# Side-chain changes in a minibinder against a Pseudomonas XAC2610-related protein

The binder covered a surface of β-strands and adjoining loops on an XAC2610-related protein from Pseudomonas, whose sequence here may represent a single domain. Aliphatic and aromatic side chains lined the strands, with charged residues around them. The 72-residue binder met this surface mainly through its first and third helices.

Target sequence: MKNNGHHKINDFIFEIDKKLHIKLDDFNFDGLEDFAVWHTDDGMGTYTIFRVFVYDAKKGEFTENFPSCGDEFINLIIDKKNKSLNSTYYEDNIPKQCVTTLPAKAANR

Starting binder sequence: MSSSSASASLSSDEREFEELFARLLKAFNEVLRSGNREEAIEAVLRRFGFPSPEERRALAEILRRLLEAYQQ

Co-folded model of the target and the binder:
Amino acid sequence: MKNNGHHKINDFIFEIDKKLHIKLDDFNFDGLEDFAVWHTDDGMGTYTIFRVFVYDAKKGEFTENFPSCGDEFINLIIDKKNKSLNSTYYEDNIPKQCVTTLPAKAANR
Amino acid sequence: MSSSSASASLSSDEREFEELFARLLKAFNEVLRSGNREEAIEAVLRRFGFPSPEERRALAEILRRLLEAYQQ
């Protein structure tokens, strides 16, 4: 019997030209899956940089959302307990923690 | 957006990532607007030309999961 303990594959890696990484998750915690793409900076693996896309029911499409601090989601951690996105941003080369809550998606109609 | 790169020289890795990302985002949005789910998924797969059956399957799974979440 094939039972992977409720395993879902949420992290996808494609070996096209360079690694393309796709993560499926509920980034605004409304119960519907969205996606993010991520890569390591400059290929050295020091940081992971995420671009997060959630469904925008007004536009009928996925649109990019940004962190509350800094320009990019760096080293993103999904905090399911607090329903927030935790990432790093840098001020004067000093890493600081950023907590972001994205707007919930409106269901289409 | 990275289009402000009119002055900045992107590394070859950054340029390749941005190109793949733009194609991926466009594909996801086209599948969402399609009236025929499986036909749209196949059209997307043909455009990416993924070299392995595993990669084609993975992208198809991604597209199906996202489409099912937001069926119109």

All structures were models, and all effects on binding were predicted from them rather than measured. Each mutant carried two binder mutations and was compared with the parent sequence, the best design at that point.

## The hydrophobic strands and the acidic loop

The first mutant combined leucine 20 to phenylalanine with alanine 58 to tyrosine. Binder Leu20 had rested on target Leu20, and Ala58 on target Phe12 and Phe14. The mutant ranked worse, and no reliable complex emerged. One or both rings may have been too large for these positions.

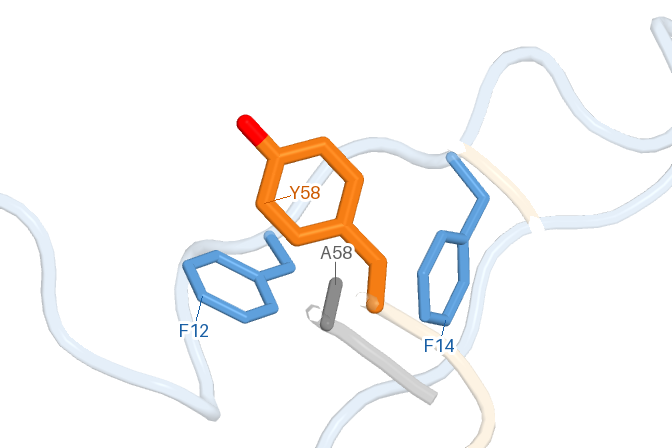
Alanine 58 to tyrosine beside target Phe12 and Phe14, with the old side chain in gray, the new one in orange and target residues in blue. Dashes in these pictures mark polar contacts in a single prediction; the text goes by what most predictions agree on, which may be fewer bonds.

Leucine 59 to phenylalanine was paired with alanine 69 to glutamine. The leucine had contacted target Phe14, while the alanine only grazed target Leu32 and Glu33. Predicted affinity increased, and this mutant became the parent sequence. Phe59 reached target Ile22 as well as Phe14, and Gln69 lay against Leu32 and Glu33, hydrogen-bonding to the Glu33 backbone. Either longer side chain could have helped by filling unused space.

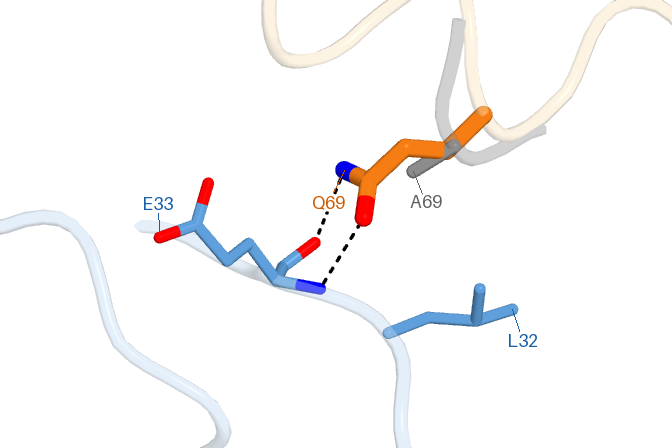
Alanine 69 to glutamine, with target Leu32 and Glu33.

Phenylalanine 28 to isoleucine came with arginine 65 to tryptophan. Phe28 had touched target Phe35. Arg65 had formed a salt bridge with target Glu33 and hydrogen bonds to Asn10 and the Ile9 backbone, but sat near the like-charged Lys8. The ranking was essentially unchanged, and the parent was kept. Ile28 contacted target Phe35 and Phe62, whereas Trp65 found no stable partner. The arginine's polar network was either dispensable or offset by packing gained elsewhere.

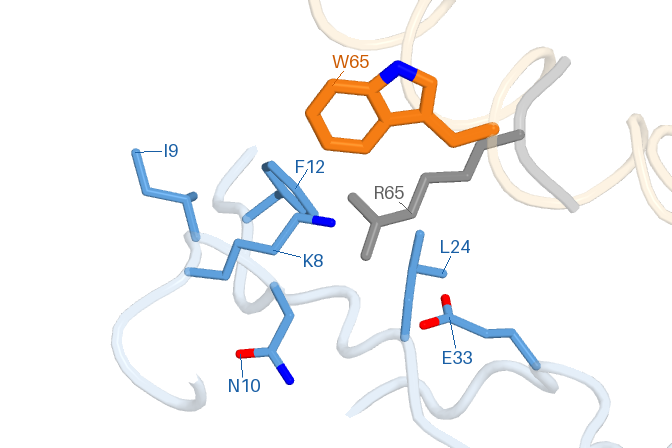
Arginine 65 to tryptophan, with target Lys8, Ile9, Asn10, Leu24 and Glu33.

The next mutations were glutamine 69 to arginine and tyrosine 70 to methionine. Both original residues hydrogen-bonded to the target Glu33 backbone, and Tyr70 also bonded to Asp34 and lay against Leu32, Tyr55 and Phe62. This mutant underperformed in silico. Arg69 gained salt bridges to target Asp30 and Asp34, but Met70 retained only Tyr55. The new charge pairs apparently did not make up for the contacts lost at position 70 and elsewhere.

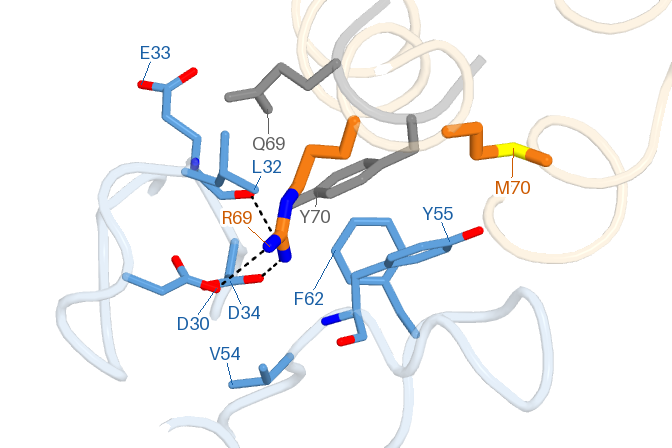
Glutamine 69 to arginine and tyrosine 70 to methionine, with target Asp30, Leu32, Glu33, Asp34, Tyr55 and Phe62.

Leucine 24 to methionine was tested with glutamate 55 to isoleucine. Binder Leu24 had touched target Leu20, and Glu55 had contacted target Phe14 and hydrogen-bonded to the Glu15 backbone. Predicted affinity decreased. Met24 extended to target Ile22, while Ile55 kept Phe14 but could not form the hydrogen bond. That loss, or the cost of ordering a flexible methionine, may have outweighed the added packing.

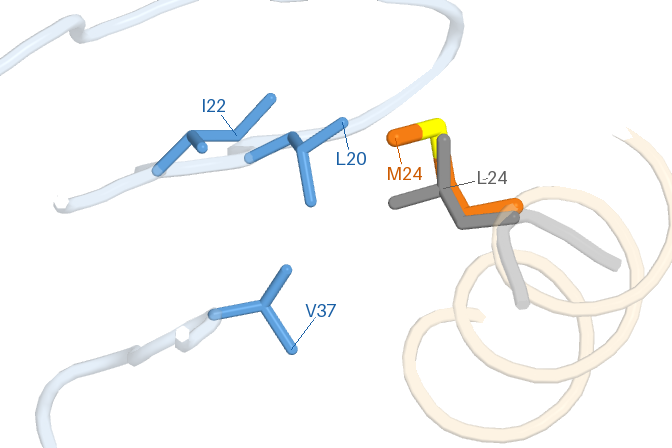
Leucine 24 to methionine, with target Leu20, Ile22 and Val37.

## The Phe35 region and its borders

Leucine 25 to alanine accompanied leucine 66 to arginine. Leu25 had covered target Phe53 and Phe62, and Leu66 sat among target Leu24, Glu33, Asp34 and Phe35. The mutant ranked far worse and could not be placed reliably on the target. Alanine probably left a gap, and arginine may have brought charge into a largely nonpolar site.

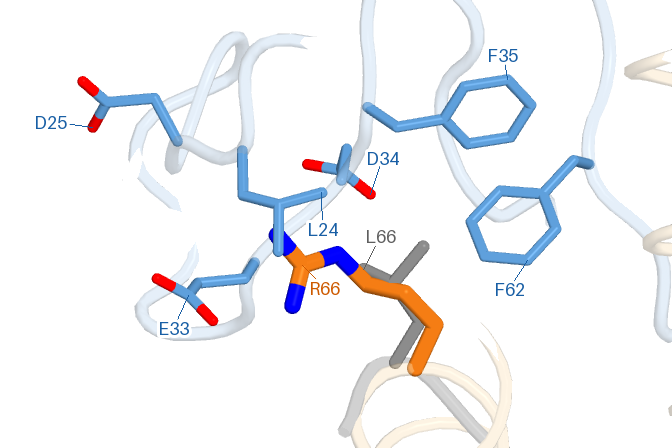
Leucine 66 to arginine, overlaid on the parent's pose, with target Leu24, Glu33, Asp34 and Phe35.

Aspartate 13 to glutamate was combined with tyrosine 70 to glutamate. Asp13 had formed a salt bridge with target Lys18, and Tyr70 linked the target's Glu33 and Asp34 to its Tyr55 and Phe62. The pair ranked worse. Glu13 lost the salt bridge and approached target Asp42, while Glu70 touched only Tyr55. Both carboxylates were plausibly disfavored by acidic neighbors.

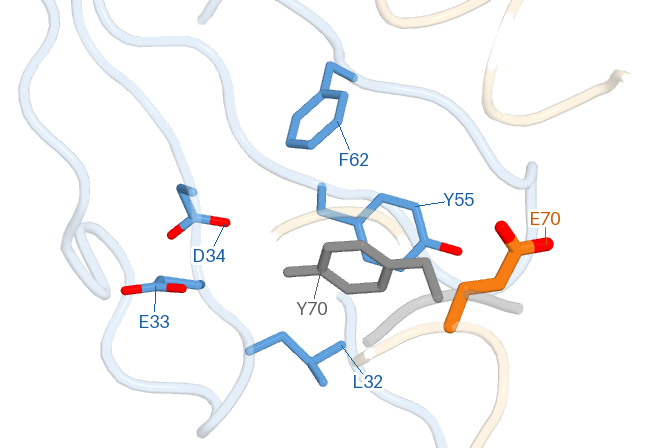
Tyrosine 70 to glutamate, with target Leu32, Glu33, Asp34, Tyr55 and Phe62.

Phenylalanine 28 to tyrosine and alanine 58 to glycine altered residues lying on target Phe35 and Phe14, respectively. Predicted affinity fell sharply, and the binding mode was uncertain. The added hydroxyl may have lacked a partner, and glycine both removes a packing methyl group and tends to destabilize helices.

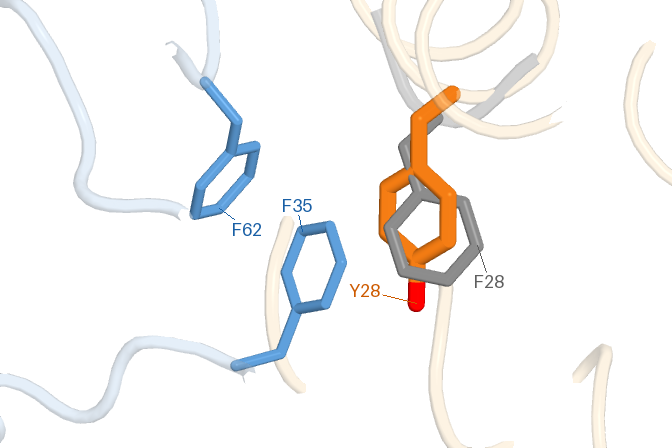
Phenylalanine 28 to tyrosine, with target Phe35 and Phe62.

Phenylalanine 17 to valine was paired with leucine 32 to glutamate. Phe17 had lain against target Lys18 and His39, and binder Leu32 against target Tyr55, Glu61 and Phe62. The mutant underperformed by a wide margin in silico, with no dependable bound structure. Valine may have been too short to replace the ring, and glutamate could have been repelled by target Glu61.

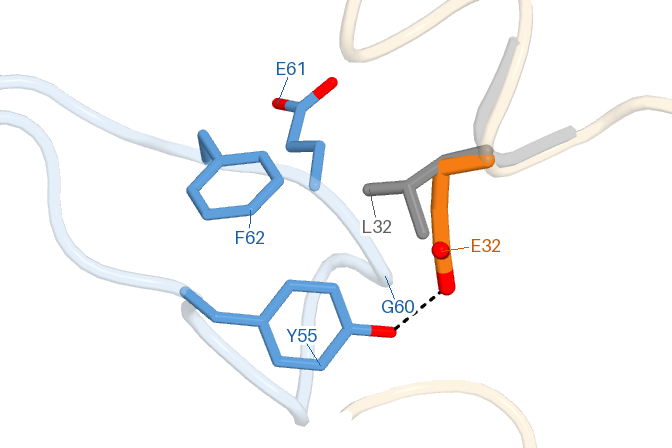
Leucine 32 to glutamate, with target Tyr55, Gly60, Glu61 and Phe62.

Leucine 24 to phenylalanine and leucine 66 to lysine changed the binder residues over target Leu20 and in the site around target Leu24 and Phe35. This combination ranked far worse, and its position on the target was unresolved. Crowding by the ring and burial of the lysine charge were both possible causes.

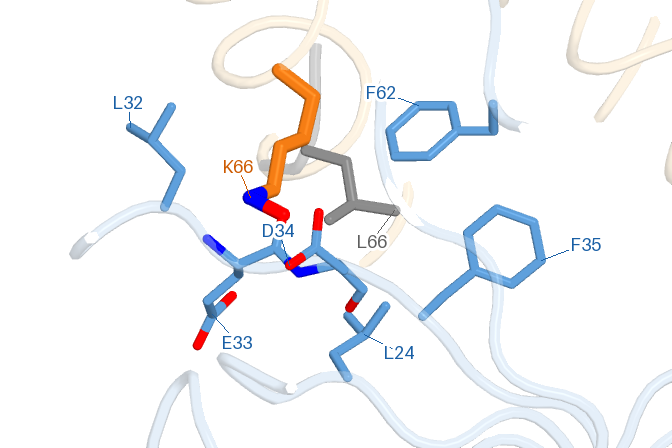
Leucine 66 to lysine, with target Leu24, Glu33, Asp34, Phe35 and Phe62.

## The Phe14 and Ile16 edge and neighboring strands

Phenylalanine 50 to valine was introduced with leucine 66 to asparagine. Phe50, in a binder loop, had covered target Phe14 and Ile16, while Leu66 adjoined target Leu24 and Phe35. Predicted affinity dropped steeply, and modelling gave no trustworthy complex. Arginine, lysine and asparagine at position 66 had now each accompanied a large loss, suggesting a need for a nonpolar side chain, although none was tested alone.

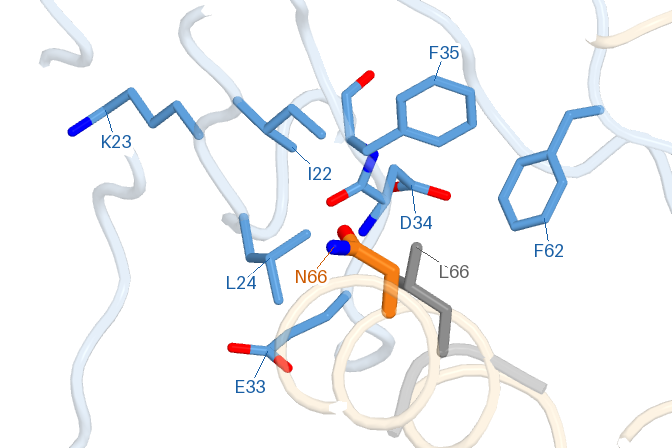
Leucine 66 to asparagine, overlaid on the parent's pose, with target Leu24, Glu33, Asp34 and Phe35.

Phenylalanine 50 to valine was then combined with phenylalanine 48 to histidine. Both rings had touched target Ile16, and Phe50 also met Phe14. The mutant ranked worse. A complex still formed in the model, but neither new residue stayed in contact with the target. Large nonpolar side chains seemed necessary to cover this edge, and the milder loss here further implicated Asn66 in the preceding mutant.

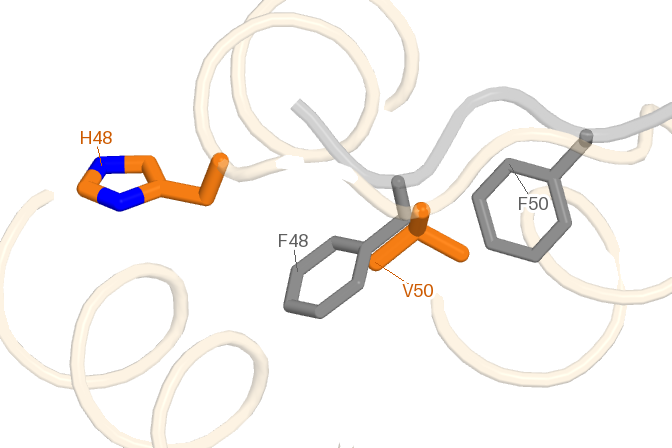
Phenylalanine 50 to valine and phenylalanine 48 to histidine, with the old binder overlaid on the new pose and no target residue near enough to draw.

Asparagine 29 to tryptophan came with isoleucine 62 to tyrosine. Asn29 had touched target Glu61 and hydrogen-bonded to the Phe62 backbone, while Ile62 nestled among target Phe12, Phe14, Ile22 and Leu24. The mutant ranked far worse and had no well-defined binding mode. Tryptophan probably disrupted the backbone bond, and tyrosine may have overfilled the hydrophobic site.

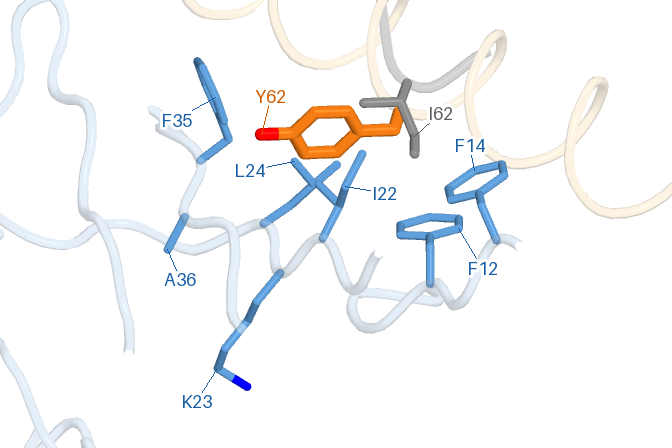
Isoleucine 62 to tyrosine, overlaid on the parent's pose, with target Phe12, Phe14, Ile22 and Leu24.

## The His39 strand and the Asp34 region

Phenylalanine 21 to methionine was paired with tyrosine 70 to arginine. Phe21 had contacted target Leu20, Val37, His39 and Arg51, and Tyr70 had hydrogen-bonded to target Asp34 and the Glu33 backbone. Predicted affinity was about level, so the parent stayed. Met21 kept Val37 and Arg51 and reached Phe53, but lost Leu20 and His39. Arg70 touched only Tyr55. The contacts did not explain why these losses were tolerated.

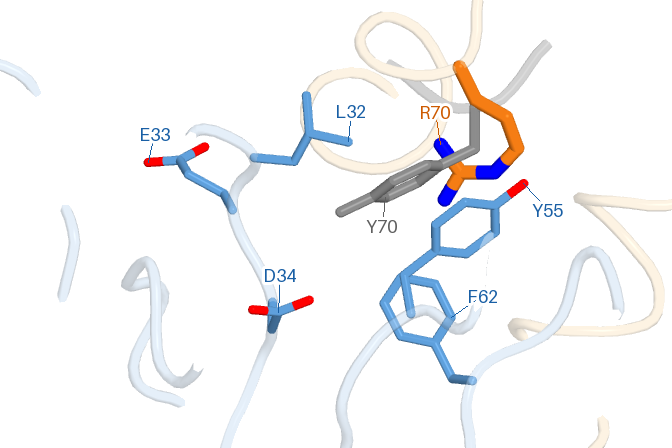
Tyrosine 70 to arginine, with target Leu32, Glu33, Asp34, Tyr55 and Phe62.

Tyrosine 70 to arginine was also tested with leucine 24 to isoleucine, replacing the ring beside target Asp34 and the leucine on target Leu20. This mutant outperformed the parent in silico and replaced it. Ile24 kept the Leu20 contact. Arg70 now formed a salt bridge with target Asp34, bonded to the Glu33 backbone and lay against Tyr55 and Phe62. Charge complementarity was a plausible benefit, but the preceding mutant had lacked this salt bridge, so it seemed to depend on context.

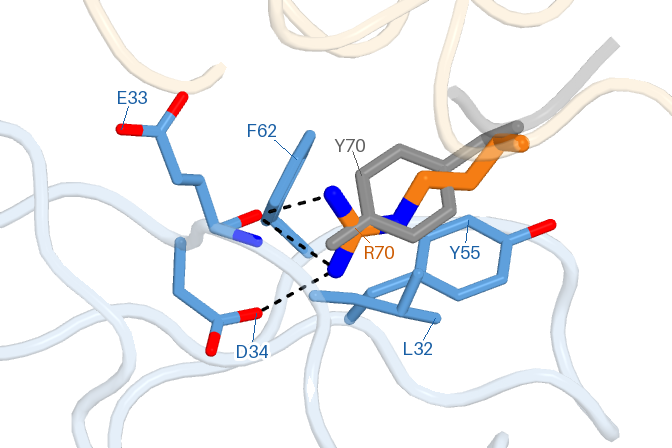
Tyrosine 70 to arginine in the Ile24 mutant, with target Leu32, Glu33, Asp34, Tyr55 and Phe62.

Serine 2 to proline accompanied phenylalanine 21 to tyrosine. Ser2 had no persistent target contact, whereas Phe21 lay against target Leu20, Val37, Trp38, His39 and Arg51. Predicted affinity increased, and both mutations were carried forward. Pro2 likewise made no lasting contact. Tyr21 preserved most of the ring's packing and added hydrogen bonds to target His39 and the Trp38 backbone. Its hydroxyl was the likelier source of the gain, though the mutations were not separated.

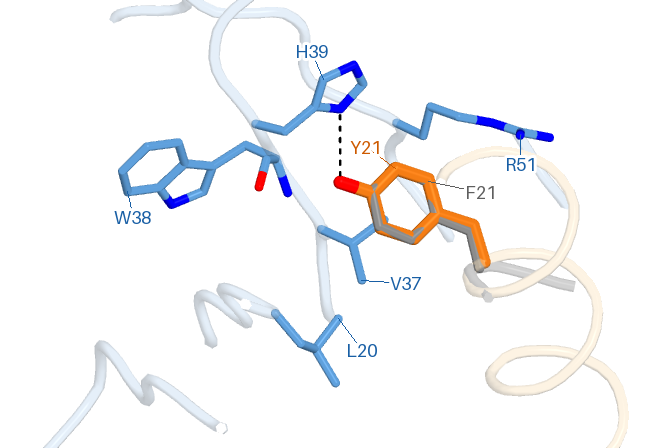
Phenylalanine 21 to tyrosine, with target Leu20, Val37, Trp38, His39 and Arg51.

## The rim around Glu61 and Phe62

Leucine 32 to alanine and glutamine 69 to alanine shortened residues that had, respectively, contacted target Tyr55, Glu61 and Phe62 and hydrogen-bonded to target Glu33. The ranking scarcely moved, and the parent was retained. Both alanines merely brushed the target. These rim contacts apparently contributed little in this background, hinting that Phe59 had mattered more than Gln69 in their earlier joint gain.

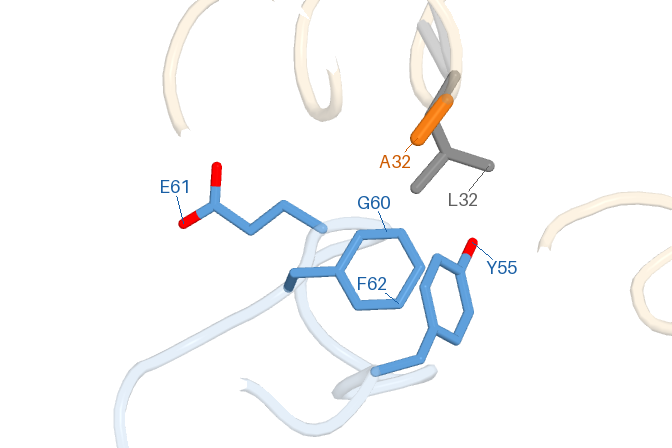
Leucine 32 to alanine, with target Tyr55, Gly60, Glu61 and Phe62.

Phenylalanine 28 to leucine was combined with asparagine 29 to lysine. Phe28 had rested on target Phe35, and Asn29 had hydrogen-bonded to the target Phe62 backbone. The mutant ranked worse. Leu28 contacted Phe35 and Phe62. Lys29 formed a salt bridge with target Glu61, but the backbone bond disappeared, as did the bridge from binder Arg33 to Glu61. Since isoleucine had been tolerated at position 28, this polar exchange was the more likely cost.

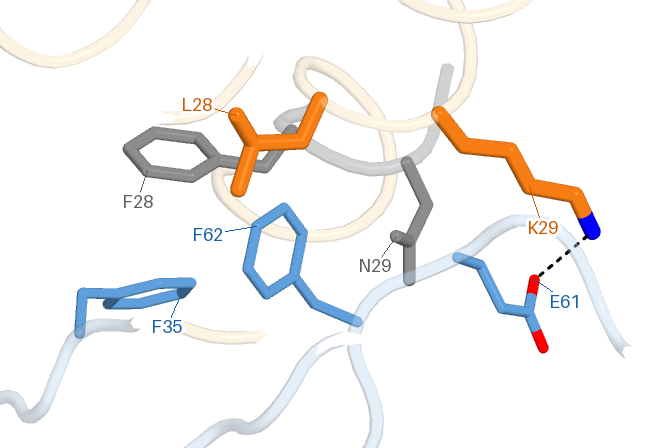
Asparagine 29 to lysine and phenylalanine 28 to leucine, with target Phe35, Glu61 and Phe62.

## The complete interface

The best design carried Pro2, Tyr21, Ile24, Phe59, Gln69 and Arg70. It ranked far better than the starting binder, and its interface was predicted with confidence.

Final binder sequence: MPSSSASASLSSDEREFEELYARILKAFNEVLRSGNREEAIEAVLRRFGFPSPEERRAFAEILRRLLEQRQQ

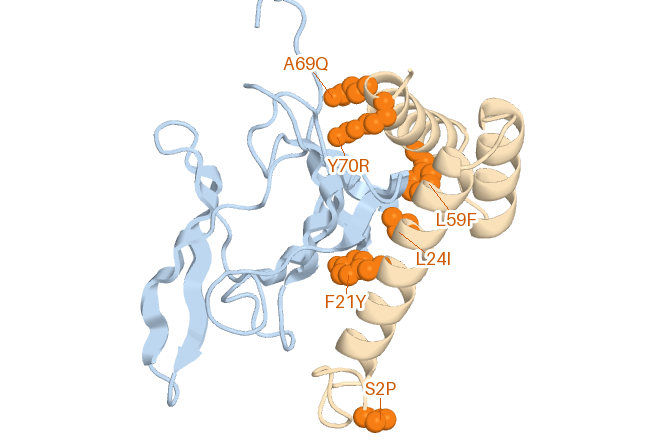
The final complex, with the target in pale blue, the binder in pale orange and side chains that differ from the start as orange spheres.

Because mutations came in pairs, individual preferences remained inferences. The predictions favored a closely fitted nonpolar center: binder Ile62 and Leu66 over target Ile22, Leu24 and Phe35, a small Ala58 and an aromatic Phe59 against target Phe14, and Leu20 and Ile24 over target Leu20. They also favored keeping binder Leu25 on target Phe53 and Phe62, Phe28 or a similarly nonpolar residue on Phe35, Phe17 beside His39, and Phe48 and Phe50 over Ile16.

Around this center, the predictions favored polar groups that reached the target backbone: binder Tyr21 to Trp38, Asn29 to Phe62, Glu55 to Glu15, and Arg70 to Glu33, with its charge near Asp34. The contacts of binder residues 32, 65 and 69 appeared more expendable.

The changes to avoid, according to the predictions, were polar or charged residues at binder position 66, larger rings at 20, 24, 58 or 62, tyrosine at 28, glycine at 58, shortened side chains at 17, 25 or 50, and glutamate at 13, 32 or 70 near the target's acidic residues.